This site posed a problem of mixed chemistry: a binder had to fit a loop where two cysteines sat between two aspartates, while also covering aromatic side chains on neighbouring strands. The target was a DUF6970 domain-containing protein from Cytophagales, and the binder was a nanobody. All structures and binding outcomes here were predicted from modelled interfaces, not measured.

Target sequence: MDAPACIQTLIKTDPQPIEVWRYKFDGQMVYYVAADCCDQFNSVYDSNCNLICHPSGGIAGGGDGQCPEFHNTATDGVLIWKKK

Starting nanobody, numbered sequentially along the chain: QVQLQESGGGLVQAGGSLRLSCAASGSVDSILNAGWYRQAPGKQRELVAVIGSSRIKYADSVKGRFTISRDNAKNTVYLQMDSLRPEDTAVYYCNAEIRGDGLRSYWGQGTQVTVSS

Predicted starting complex, target first:
Amino acid sequence: MDAPACIQTLIKTDPQPIEVWRYKFDGQMVYYVAADCCDQFNSVYDSNCNLICHPSGGIAGGGDGQCPEFHNTATDGVLIWKKK
Amino acid sequence: QVQLQESGGGLVQAGGSLRLSCAASGSVDSILNAGWYRQAPGKQRELVAVIGSSRIKYADSVKGRFTISRDNAKNTVYLQMDSLRPEDTAVYYCNAEIRGDGLRSYWGQGTQVTVSS
């Protein structure tokens, strides 16, 4: 998997992630970790695995409000991991 | 570009039924997760039902009365609403996580459901 080691560790230890997508966002490579249904946040991390935001998911489905522009502005999305 | 189009809302008497549909169109390869949320005036938007590939979750207030389903061939999500109550009155919004140009979350415009006593 073409991802930082901490992302690889996260998907091995957390059962909720089902897909990881790599994007270009805000001038950097970021990692969108999609959660399994249901109520889970989807999370975006930078290449150092700092959490940037939750653009979607959660109780109300709209994330945490910290990056409302993510889905309109992130580019070059590529699936890099999918849970078996 | 993806659009979600809700339909099936309207006015219904308490105890009645409605079926909501949410069709995804545009650059859609597949749907990952999808769901229905509702917002009544003066309240925060709340989860009604969410469906993934194998899992479904309902809000406690709708369990046994509402059924979420999906048709992957049509890229459409449904909400069958039975035994409707006045407190179910709200704008119902569809949300879907769509694989296409990346994996992205989209919202429909909302459809009004009004349940009269």

## Mutant 1

Ser53Arg in CDR2 and Asp101Asn in CDR3 replaced nanobody residues with no steady target contact. Binding was predicted to improve, and this mutant became the parent sequence. Arg53 only grazed target Ile18, Asp36 and Lys83, and Asn101 brushed target Tyr23, too little to explain the gain.

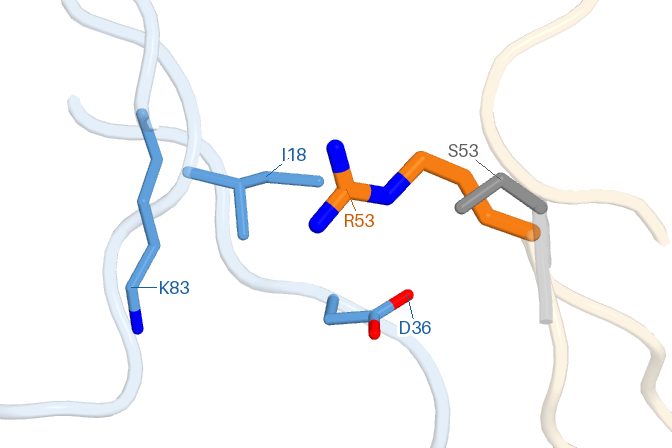
Ser53Arg is shown with the old side chain gray, the new one orange, and target Ile18, Asp36 and Lys83 blue. Dashes in these pictures mark polar contacts in a single prediction; the text goes by what most predictions agree on, which may be fewer bonds.

## Mutant 2

Leu32Lys and Asn33Gly changed CDR1, where leucine had rested on target Ile18 and asparagine had hydrogen-bonded to the backbone of Ala35 and Cys37. Predicted engagement improved, and both mutations were carried forward. Lys32 contacted target Ile18 and Glu19 and took over the Ala35 bond. Binder Arg53 gained a backbone bond to target Asp36, perhaps because glycine let the loops settle closer.

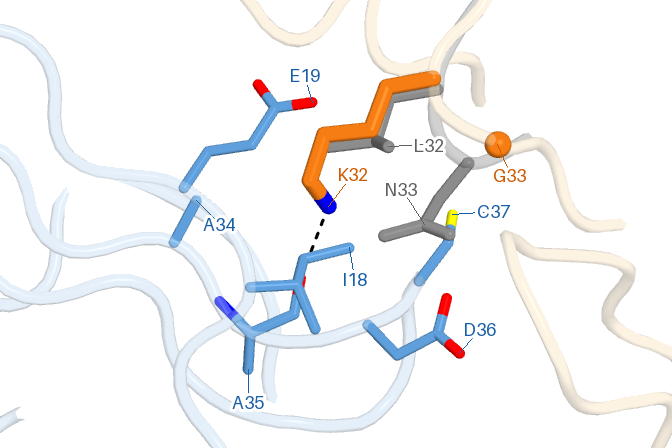
Leu32Lys and Asn33Gly are shown near target Ile18, Glu19, Ala35 and Cys37.

## Mutant 3

Val50Asn and Arg55Tyr altered CDR2. Valine had covered target Cys38, while arginine had lain against Asp36, bonded to the Cys37 backbone and formed a salt bridge with Asp39. The pair made the nanobody bind far worse in the model and was dropped. Asn50 still touched the target cysteines and Tyr55 hydrogen-bonded to Asp39, but losing a positive charge beside two aspartates probably hurt.

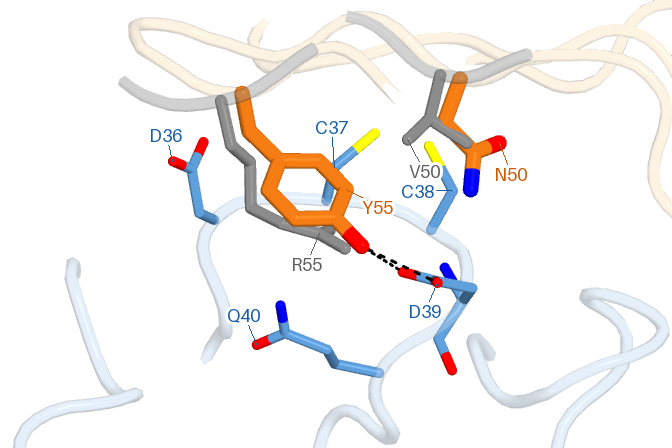
Val50Asn and Arg55Tyr are shown beside target Asp36 through Gln40.

## Mutant 4

Gly102Thr and Leu103Pro lay in CDR3. Glycine had skimmed the target, whereas leucine had packed against target Trp21 and Tyr32 and made a backbone hydrogen bond to Tyr23. The predicted interaction suffered greatly, so the parent sequence stood. Thr102 met target Ala74, and Pro103 shifted to Tyr23 and Phe70. Proline lacks a backbone NH, which may explain the lost bond.

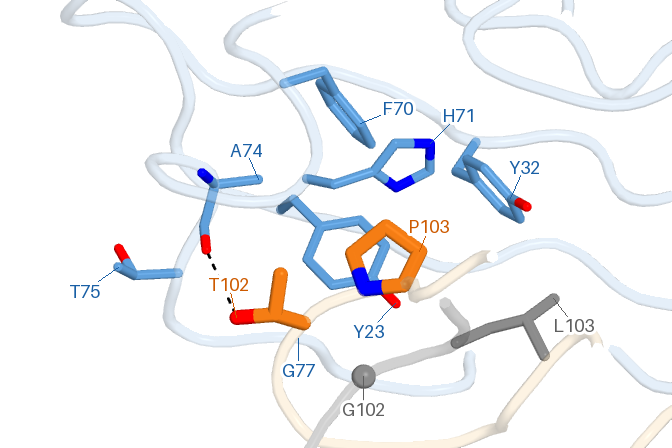
Gly102Thr and Leu103Pro are shown near target Tyr23, Tyr32, Phe70 and Ala74.

## Mutant 5

Arg55Tyr again replaced the partner of target Asp39, now with Gly102Leu at the glycine skimming target Trp21, Tyr23 and Gly77. The prediction was strongly unfavorable, and neither was kept. Leu102 gained packing on target Tyr23 and Tyr55 bonded to Asp39, but these apparently could not offset the missing salt bridge or lost glycine flexibility.

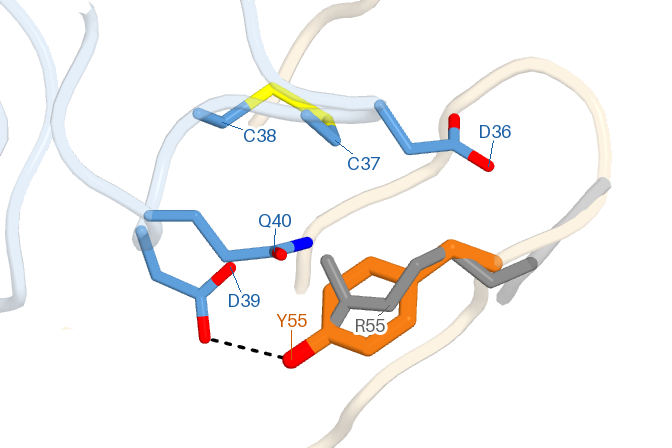
Arg55Tyr is shown beside target Asp36, Cys37 and Asp39.

## Mutant 6

Lys32Asn and Leu103Val shortened residues that had touched target Ile18, Glu19 and Ala35, and target Trp21, Tyr23 and Tyr32, respectively. Binding was predicted to be compromised, and the mutant was discarded. Asn32 only brushed target Glu19, while Val103 kept Trp21 and Tyr23 but lost Tyr32. Both probably lacked reach.

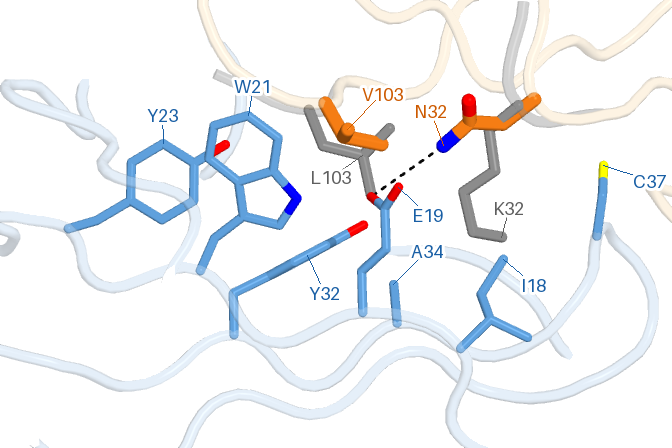
Lys32Asn and Leu103Val are shown near target Ile18, Glu19, Trp21 and Tyr32.

## Mutant 7

Gly33Thr added bulk where glycine had grazed the target cysteines, and Arg53Ser removed an arginine touching target Ile18, Asp36, Lys83 and Lys84. Modelled engagement fell below that of the parent sequence, which was retained. Both new residues made only glancing contact. Binder positions 53 and 54 lost their backbone bonds to target Asp36, suggesting that CDR2 had loosened.

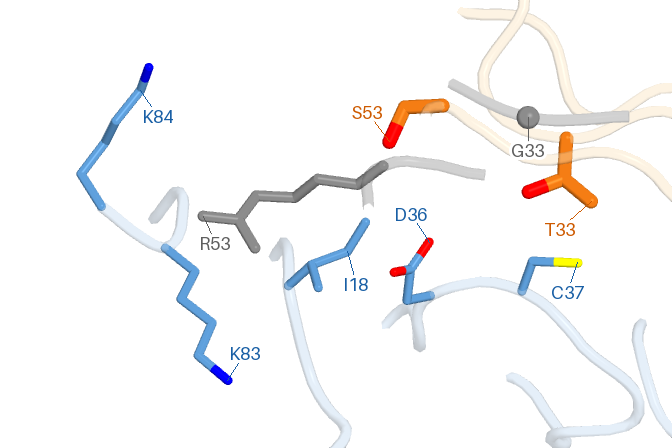
Gly33Thr and Arg53Ser are shown near target Ile18, Asp36, Cys37 and Lys83.

## Mutant 8

Gly33Glu and Arg55Glu put acids in place of the glycine beside the target cysteines and the arginine paired with target Asp39. The mutant was predicted to bind far worse and was dropped. Glu33 bonded to the target Cys38 backbone, but Glu55 sat near Asp36, probably trading attraction for repulsion.

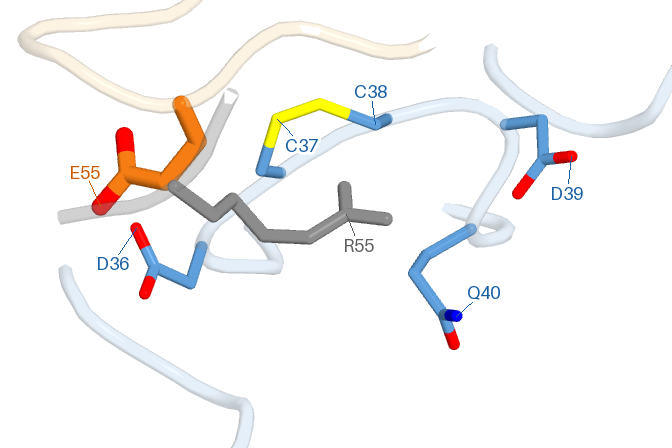
Arg55Glu is shown beside target Asp36, Cys37 and Asp39.

## Mutant 9

Gly33His enlarged the same glycine, and Arg104Lys changed a CDR3 residue that had lain on target His71 and bonded to Asn72. The computed interaction suffered severely, leaving the parent sequence in place. No reliable pose emerged, so crowding by histidine and lysine's more limited hydrogen bonding remained conjectures.

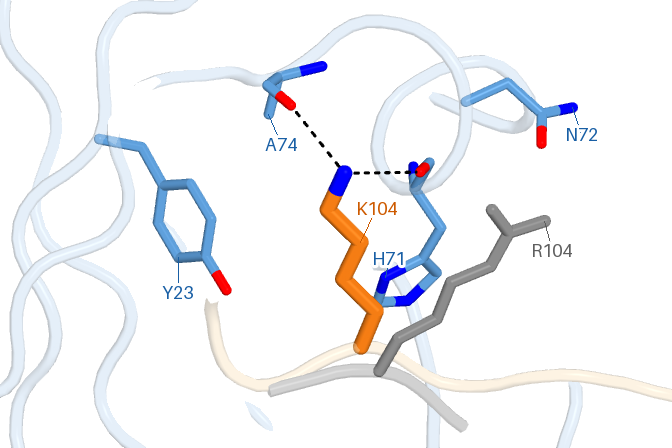
Arg104Lys is shown near target His71, Asn72 and Ala74.

## Mutant 10

Arg55Glu reversed the charge facing target Asp39, while Glu97Trp replaced a CDR3 residue that had touched target Cys37 and bonded to Asn42. The combination was predicted to be highly unfavorable and was not kept. The model could not place it confidently; repulsion and tryptophan's bulk were both plausible causes.

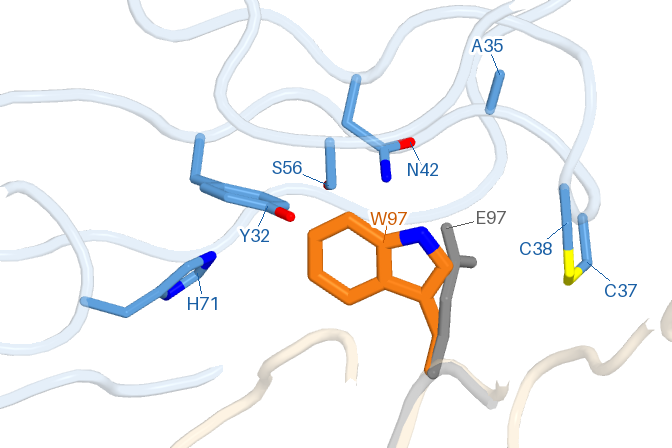
Glu97Trp, laid onto the earlier design's pose, is shown near target Tyr32, Cys37 and Asn42.

## Mutant 11

Arg55Trp and Arg99Met removed the salt bridges to target Asp39 and Glu19, respectively; Arg99 had also rested on target Trp21, near Lys82. Binding was expected to be severely compromised, and the parent sequence stayed. The pose was again uncertain, although losing both ion pairs was a likely cause.

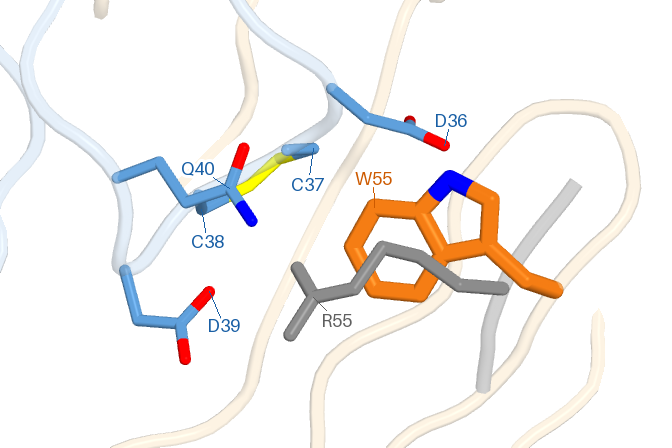
Arg55Trp, laid onto the earlier design's pose, is shown beside target Asp36 through Gln40.

## Mutant 12

Lys32Leu restored the original leucine where lysine had contacted target Ile18, Glu19 and Ala35. Arg53Asp reversed the charge of a residue touching target Ile18, Asp36, Lys83 and Lys84. Predicted engagement improved, and this became the parent sequence. Leu32 packed against both target Ile18 and Cys37, while Asp53 kept just the backbone bond to Asp36. The added nonpolar packing may have helped, and arginine at 53 was evidently dispensable here.

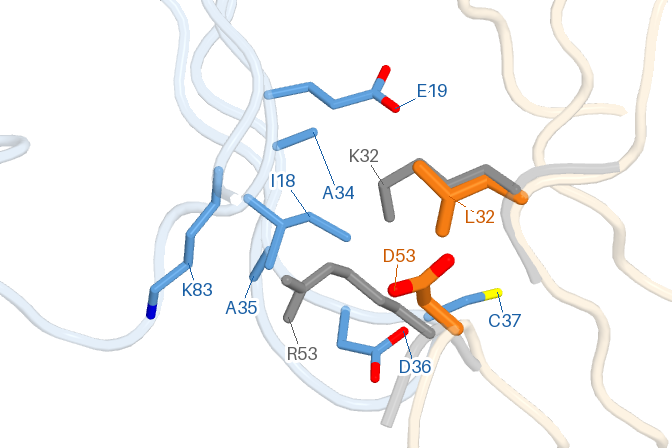
Lys32Leu and Arg53Asp are shown near target Ile18, Asp36, Cys37 and Lys83.

## Mutant 13

Gly52Met enlarged a CDR2 glycine grazing target Asp36 and Cys37, and Glu97Gln neutralized the residue touching target Cys37 and Asn42. The mutant bound worse in the model and was set aside. Gln97 bonded to target Tyr32 and Asn42, and Met52 lay on Asp36. However, binder Leu32, Tyr37 and Asp53 each lost a contact with the cysteine loop, perhaps because methionine wedged it away.

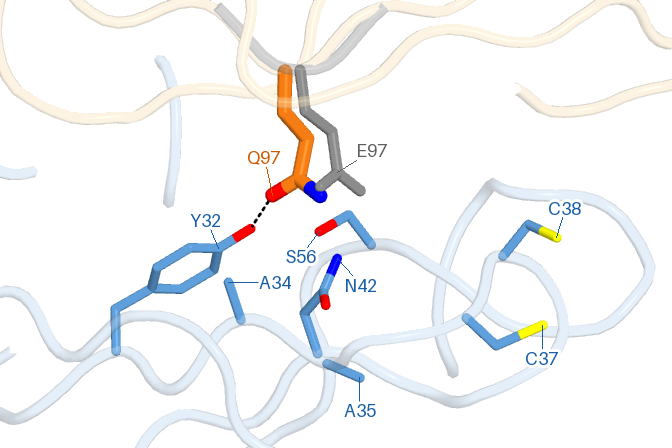
Glu97Gln is shown near target Tyr32, Cys37 and Asn42.

## Mutant 14

Ala34Gln in CDR1 and Gly102Asp in CDR3 replaced small residues that had skimmed the target cysteines and the Trp21 region, respectively. The predicted interaction suffered greatly, and both were dropped. Gln34 remained peripheral and Asp102 found no steady partner. Binder Leu103 lost target Trp21 and its bond to Tyr23, suggesting a rearranged CDR3.

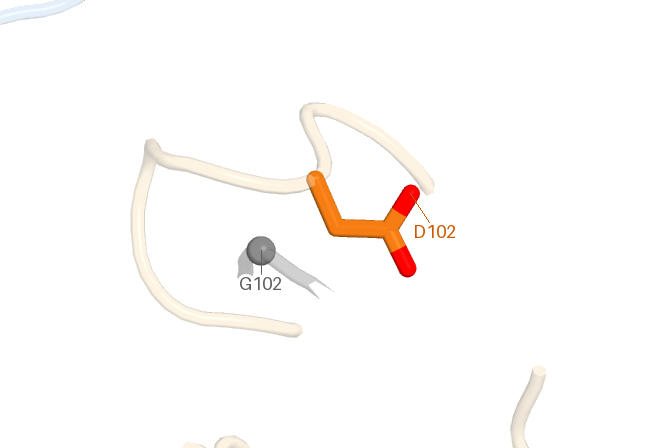
Gly102Asp is shown with the old binder laid onto the new pose and no target residue close enough to draw.

## Mutant 15

Leu32Pro and Leu103Ile changed the leucines on target Ile18 and Cys37, and on target Trp21 and Tyr32, respectively. The prediction was strongly unfavorable, so the parent sequence remained. Ile103 preserved leucine's contacts, whereas Pro32 made no lasting ones and binder Ser54 lost its bonds to target Asp36. Proline was therefore the likelier cause.

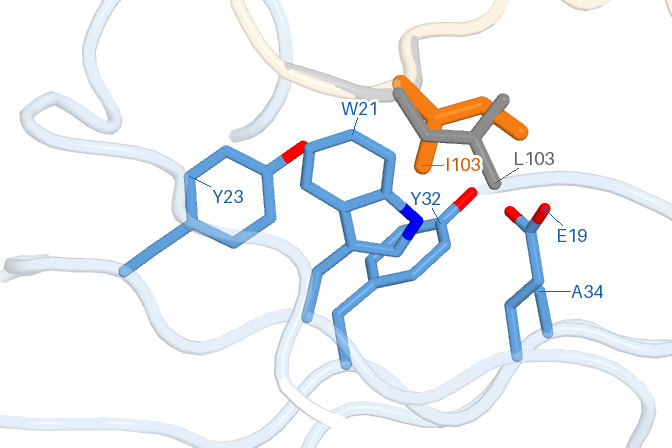
Leu103Ile is shown near target Trp21, Tyr23 and Tyr32.

## Mutant 16

Val50Lys and Gly52Leu enlarged the valine on target Cys38 and the glycine beside target Asp36 and Cys37. Binding was predicted to be greatly compromised, and neither was kept. Lys50 still touched target Cys38, and Leu52 reached Ile18 and Asp36. Binder Leu32, Tyr37 and Asp53 lost the same contacts as in the Gly52Met mutant, again suggesting crowding at 52.

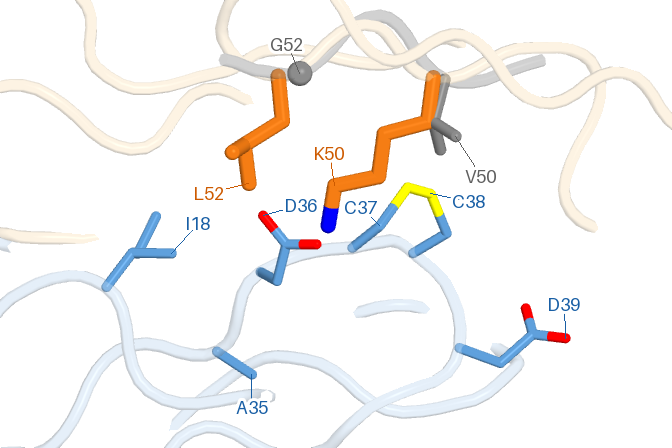
Val50Lys and Gly52Leu are shown near target Ile18, Asp36 and Cys38.

## What the predictions favored

Mutant 12 was the best design, with a confidently modelled interface and far better predicted binding than the start. Its net mutations were Asn33Gly, Ser53Asp and Asp101Asn.

Final nanobody: QVQLQESGGGLVQAGGSLRLSCAASGSVDSILGAGWYRQAPGKQRELVAVIGDSRIKYADSVKGRFTISRDNAKNTVYLQMDSLRPEDTAVYYCNAEIRGNGLRSYWGQGTQVTVSS

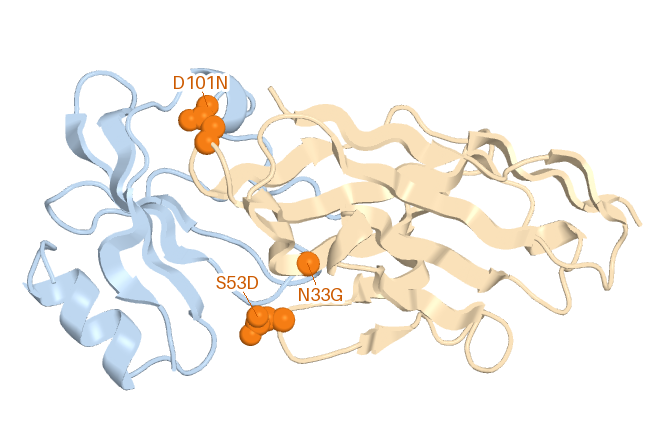
The final complex shows the target in pale blue, the binder in pale orange, and side chains differing from the start as orange spheres.

Because mutations came in pairs, individual preferences remained inferences. At the target's cysteine loop, the predictions favored binder Arg55 and Lys57 facing Asp39, Leu32 and Val50 covering the cysteines, Ser54 bonding to Asp36, and Glu97 bonding to Asn42. Position 53 accepted either charge and, in the final design, bonded through its backbone.

Along the target's strands, they favored binder Arg99 against Glu19 and a nonpolar leucine at 103 on Trp21 and Tyr32, with its backbone free to bond to Tyr23. Binder Arg104 and Ser105 held target His71, while framework Tyr37, Arg45 and Trp107 held target Ala60 and Gly61.

The predictions argued against replacing binder Arg55, especially with an acid or aromatic, against proline at 32 or 103, and against side chains in place of the glycines at 33, 52 and 102.